Engineer: The target is an RNA 2',3'-cyclic phosphodiesterase from Oxalobacteraceae: MKTKESGVRLFYALWPDDATRAALIQLQAPMPGRITPAEDLHLTLVFLGTQPSAALPTLQAVLAALPASMLMLNVDCLGHFSKNGIIWAGMQCAPETLAALRYALLAALAQQNIAINQGARFKPHITLARDSGSDSAAQDMTPIIWRANHIALVQSTTTGSAPRYRLLASRRLEGTS

The starting minibinder is: QSEEEAFEKFKEFAKMISKAEPLVLERAASIPSEEERTRLLIAANRFLDKAFSEVAKELGGEDGVDDFYFYWYEFFENQ

Predicted structure:
């Protein structure tokens, strides 16, 4: 018997290429806890929460029409949020084009009257591990230069004990425009 | 001030921030120029980030900024 859903849990994210993913996997190797699977590594731009499935065509159209170019991200620091045991990779100096991309996306969603629950400040990061314990902090990393050229609309589902991500749509971001 | 008191004050400030950003987006939507709209949103982001960082530092010290960022990030990501 299938379980009916009243909506779909969605987000927009930058999705890494194979080279970036491989570098992140090497970074994860010594980490404790529940390692983020390679296919799930991403940088979230906007949480949409639960949206009606009827909104999907609009959300895909927003992605397709977004005026955006490829970004150069210097992923150069590790952090640890001890309350939840999260190890994350981040950027000491995230480019302003990344914040601009997120705001262009939020503005496009608002123009389409899509309800957005954004209560937190944007802290761009890639979650590498969860449940890592309290003393996994603060190691140096070799910087990863990520040429971020794919943005995706992603469905998050929980099947059993683990989330699963399904890319519903993706779009290649070109160089300069 | 106690750690609990600081956290409660930060929660009230975070609620104010969560109300301000949608208003900025709503006003930006009335700007027809994409370039001008983007410049406004970047400037608004700088202002809100500075306010957030200053309040977080005042309430939780230099280490508090990351703790308060990730407190709210995990709350909304797990909604």

Where does it sit?

Analyst: Binder helices 1 and 2 meet the target helix bearing Tyr103 and the loop bearing Arg121. Helix 3 runs along that loop to the strand residues Phe81 and Phe47. All structures and binding outcomes here are predictions from modelled complexes, not measurements.

Engineer: Each mutant alters the parent sequence, the best binder so far. Does L48D+Y73L make a better or worse binder?

Analyst: A worse one, as predicted. In the parent, Leu48 in helix 2 rests against target Arg121, and Tyr73 in helix 3 against target His125. The mutant has no reliable pose, and this pair cannot separate the two effects.

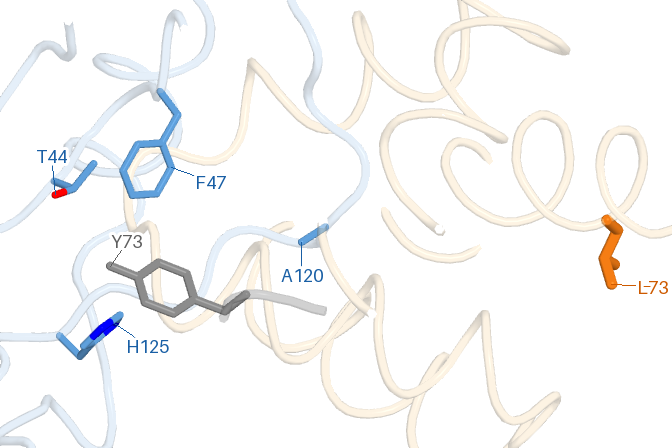
Y73L overlaid on the parent's pose near target Phe47 and His125, with the old side chain gray, the new one orange and target residues blue. Here and below, any dashes link polar atoms that lie close in one sampled model; the discussion ignores those that don't recur across predictions.

Engineer: How does L41K+D49E change binding?

Analyst: It erodes predicted binding, and the placement becomes uncertain. In helix 2, Leu41 touches target Tyr103, while Asp49 forms a salt bridge with target Arg121. Lysine brings charge to a hydrophobic contact and glutamate lengthens the acid's reach; either could matter.

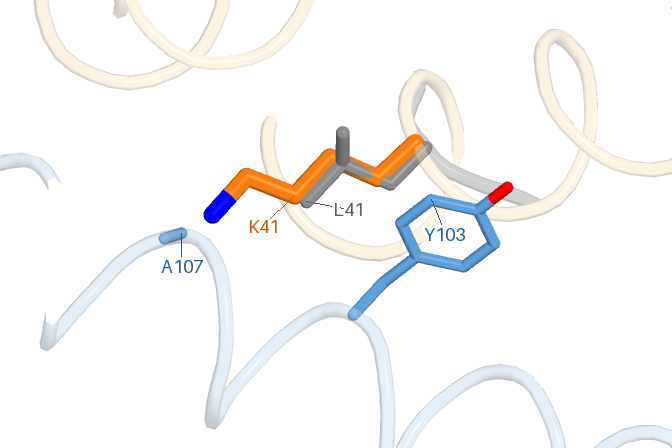
L41K overlaid on the parent's pose beside target Tyr103 and Ala107.

Engineer: Characterise the effect of L48D alone.

Analyst: Unfavourable: predicted binding suffers, with no dependable pose, even with the binder's Tyr73 intact. An acid beside target Arg121 looks attractive, but binder Glu21 and Asp49 already pair with it. Position 48 probably serves as nonpolar support instead.

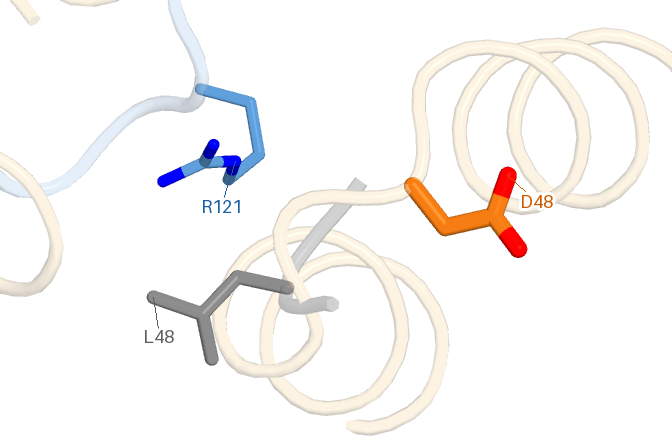
L48D overlaid on the parent's pose beside target Arg121.

Engineer: Does L48V bind more or less avidly than the parent sequence?

Analyst: Less avidly, the prediction says, again without a trustworthy pose. Valine is nonpolar but shorter, and less suited to a helix. Together with the aspartate result, this suggests that support for target Arg121 takes leucine's shape as well as its hydrophobicity.

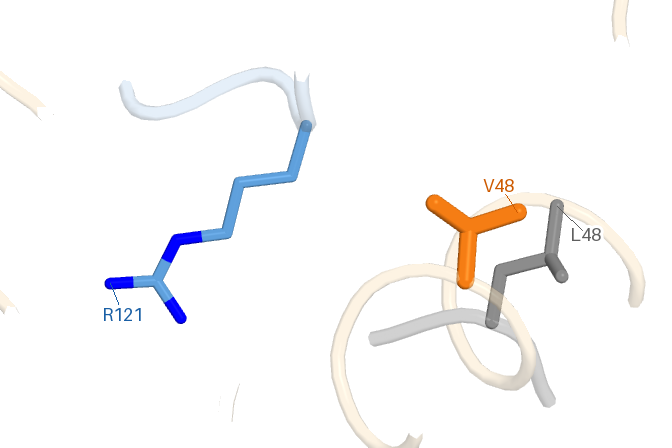
L48V beside target Arg121.

Engineer: What's the verdict on L41K+R46Y?

Analyst: Unfavourable, with weaker predicted binding and an unsettled pose. Tyrosine cannot reproduce the salt bridge from Arg46 in helix 2 to target Glu96. Both L41K mutants fare worse, which casts suspicion on lysine beside target Tyr103, though neither isolates it.

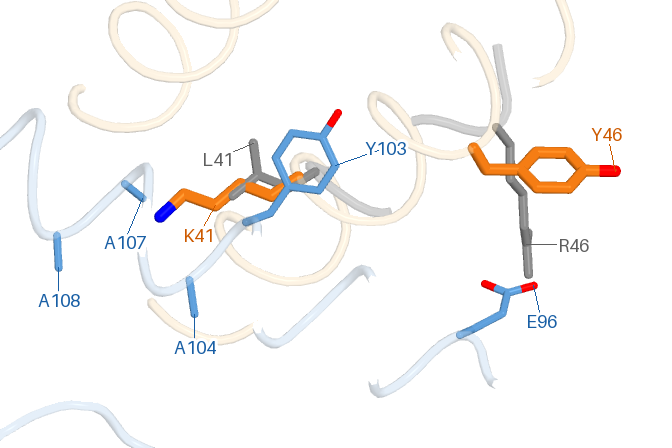
L41K+R46Y overlaid on the parent's pose near target Glu96, Tyr103 and Ala107.

Engineer: Is I42L a better or worse binder?

Analyst: A far better one in the model, and it becomes the parent sequence. Ile42 in helix 2 contacts only target Ala100, whereas leucine also reaches Glu96 and Ala99. Branching farther from the backbone probably fits this shallow helical surface better. Elsewhere, binder Trp72 gains target Gly119 and binder Phe76 loses target Ala120.

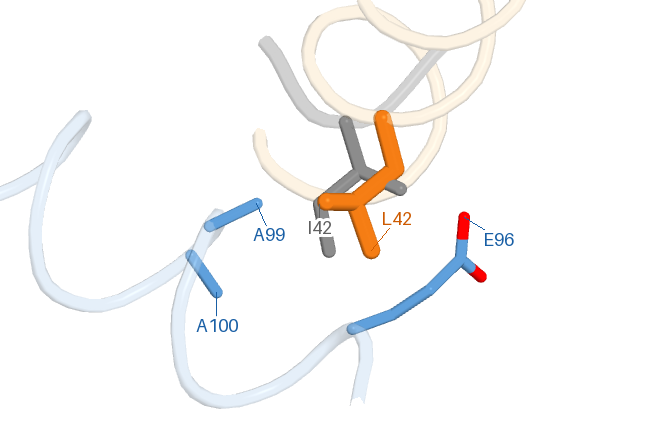
I42L beside target Glu96, Ala99 and Ala100.

Engineer: What does Y69F+Y71N do to binding?

Analyst: It sharply erodes predicted binding, leaving no credible pose. In helix 3, Tyr69 lies against target Arg121 and Lys123, and Tyr71 against target Phe81 and Lys83. The mutations remove a hydroxyl from one and the whole ring from the other; either loss could be responsible.

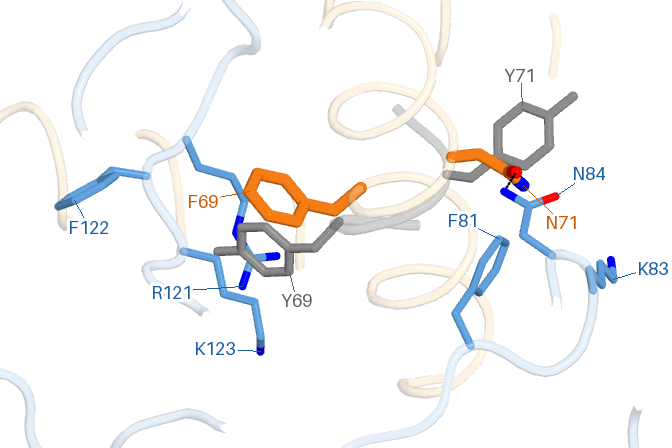
Y69F+Y71N near target Phe81, Lys83, Arg121 and Lys123.

Engineer: How would you characterise E21W+D67Y?

Analyst: Strongly unfavourable: predicted binding suffers greatly. Glu21 in helix 1 forms salt bridges with target Arg102 and Arg121 and a hydrogen bond to Tyr103. Tryptophan trades these for packing on target Tyr103, Leu106, Gly119 and Ala120, and the binder shifts. In helix 3, Tyr67 keeps the aspartate's contact with target Phe81 and adds Lys83. The lost charge pairing seems the likelier cause.

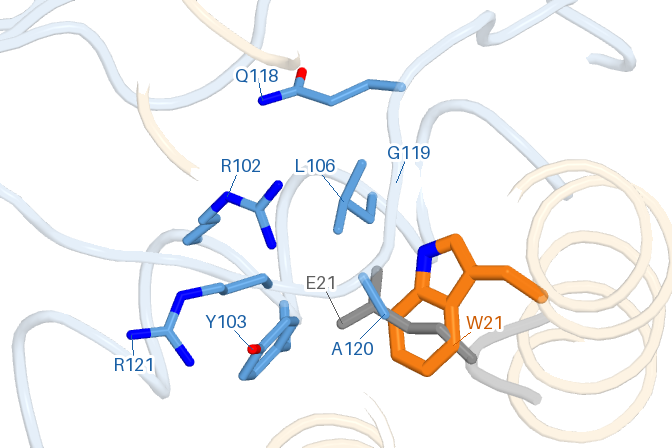
E21W among target Arg102, Tyr103, Leu106 and Arg121.

Engineer: Does L25V+A29V bind more or less avidly?

Analyst: More avidly, by prediction, so both mutations join the parent sequence. In helix 1, Val25 keeps leucine's contacts with target Leu106 and Ala107 and adds Tyr103. Val29 reaches target Ala107 and Gln111, where alanine has no consistent contact. The pair may seat the helices together more evenly. Binder Ser18 also gains a hydrogen bond to target Asn117, though binder Glu74 loses a salt bridge to target Arg130.

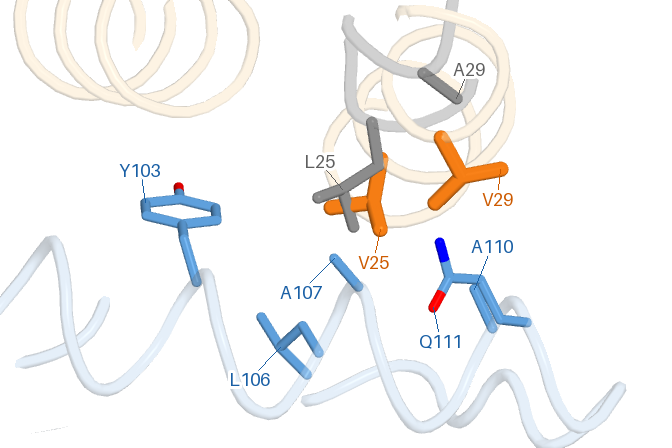
L25V+A29V facing target Tyr103, Leu106, Ala107 and Gln111.

Engineer: And the verdict on V25L+N45M?

Analyst: Very unfavourable, with much weaker predicted binding. The restored Leu25 touches only target Leu106. In helix 2, methionine still contacts target Tyr103 but loses Asn45's hydrogen bonds to it and to Arg121. The pose moves, and binder Glu21 also loses target Tyr103. Disruption of this polar network is plausible, but leucine may contribute.

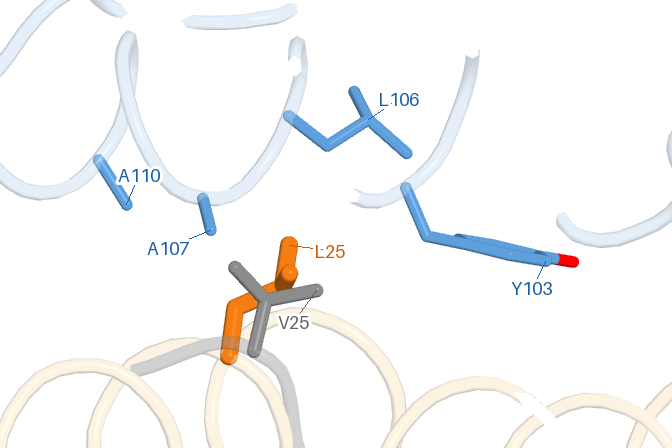
V25L near target Tyr103, Leu106 and Ala107.

Engineer: Does D67Y+W72S make a better or worse binder?

Analyst: Neither; predicted binding stays comparable, and the parent sequence stands. Tyr67 again adds target Lys83, while serine at 72 in helix 3 only grazes target Gly119 and Ala120, which tryptophan rests on. Both changes may be minor, or they may cancel. This also points toward E21W as the earlier problem.

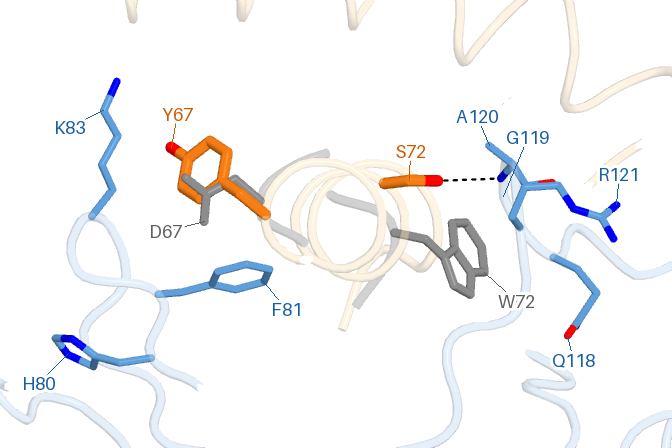
D67Y+W72S near target Phe81, Lys83, Gly119 and Ala120.

Engineer: How does S18V+Y69W affect binding?

Analyst: It erodes binding in the model. In helix 1, valine keeps contact with target Gly119 and adds Ala120, but cannot make serine's hydrogen bond to Asn117. Trp69 adds target Phe122 to its contacts with Arg121 and Lys123. The extra packing may not repay the lost hydrogen bond, or the larger ring may fit poorly.

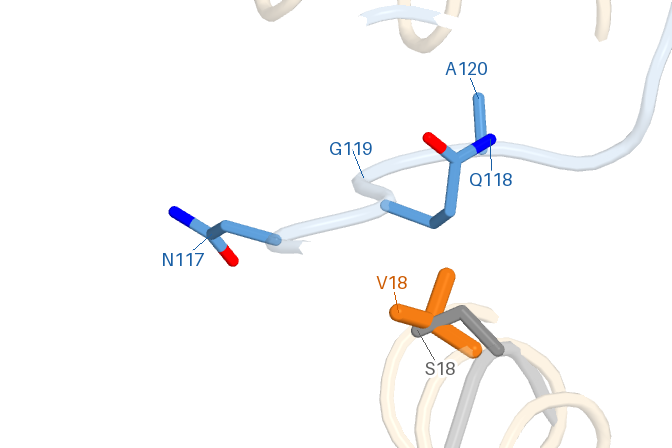
S18V beside target Asn117, Gly119 and Ala120.

Engineer: Characterise R37N+Q79N.

Analyst: Strongly unfavourable for predicted binding, with the pose in doubt. Arg37 in helix 2 merely brushes target Gln111, and Gln79 at the binder's tail touches target Phe47. These modest contacts do not explain so large a drop.

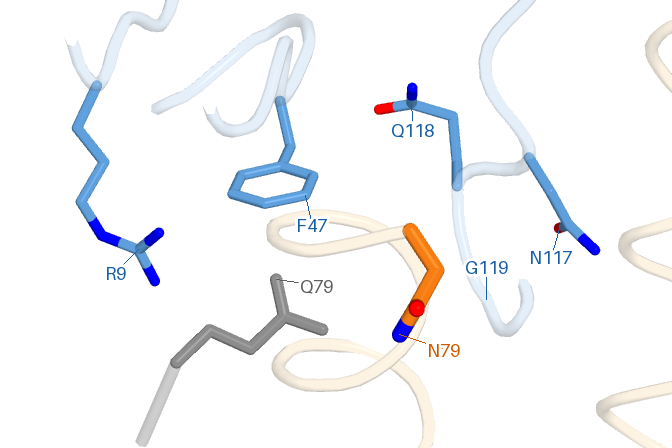
Q79N overlaid on the parent's pose near target Arg9 and Phe47.

Engineer: Does R37H+D49W bind more or less avidly?

Analyst: Far less avidly, as modelled, and no convincing pose emerges. Tryptophan puts bulk where Asp49 pairs with target Arg121, a plausible cost. However, both mutants replacing binder Arg37 fall steeply, so it may matter beyond its faint target contact.

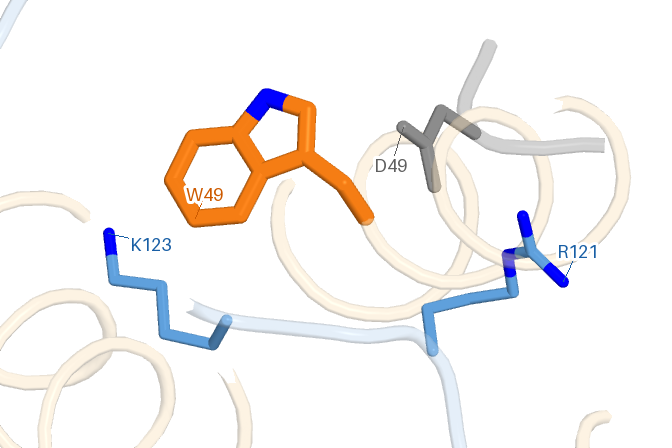
D49W overlaid on the parent's pose near target Arg121 and Lys123.

Engineer: What's the verdict on P22N+F70D?

Analyst: Favourable: predicted binding improves, and both mutations are kept. Pro22 in helix 1 makes no lasting contact, whereas asparagine touches target Ala115 and hydrogen-bonds to the backbone of Ile116. In helix 3, Phe70 lies against target Phe81, Trp88, Lys123 and His125. Aspartate keeps Phe81, adds Lys83 and forms hydrogen bonds with Ser82 and Asn84. Binder Asp66 loses its salt bridge to target Lys123. Both new side chains seem suited to exposed loops, but their shares of the gain are unknown.

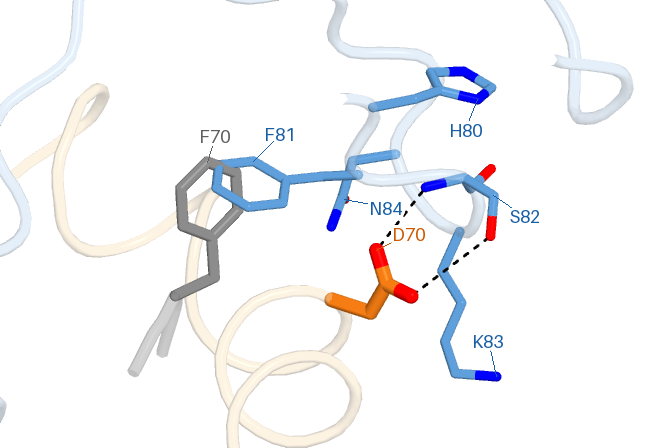
F70D beside target Phe81, Ser82, Lys83 and Asn84, with the two binders superimposed.

Engineer: Which design is best overall?

Analyst: The one carrying I42L+L25V+A29V+P22N+F70D. It is predicted to bind far better than the start, with a confidently modelled interface.

Its sequence is: QSEEEAFEKFKEFAKMISKAENLVVERAVSIPSEEERTRLLLAANRFLDKAFSEVAKELGGEDGVDDFYDYWYEFFENQ

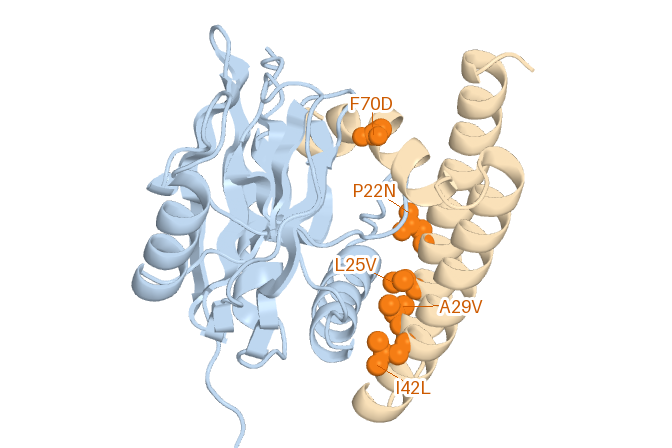
The final complex, with the target pale blue, the binder pale orange and the changed side chains as orange spheres.

Engineer: What does this target want from a binder?

Analyst: The predictions favor well-fitted aliphatic side chains along the target's Tyr103 helix: binder Leu42, Leu41, and valines at 25 and 29. Around target Arg121 they favor binder Glu21 and Asp49 for charge, Asn45 for hydrogen bonds and Leu48 for nonpolar support. Target loops appear to suit small polar partners at binder positions 18, 22 and 70.

Avoid shortening or charging binder Leu48, and be wary of lysine at 41, of hydrophobic replacements for the polar network, and of altering Arg37 or the Tyr69 and Tyr71 pair. Only positions 42 and 48 are tested singly, so the other preferences are less certain.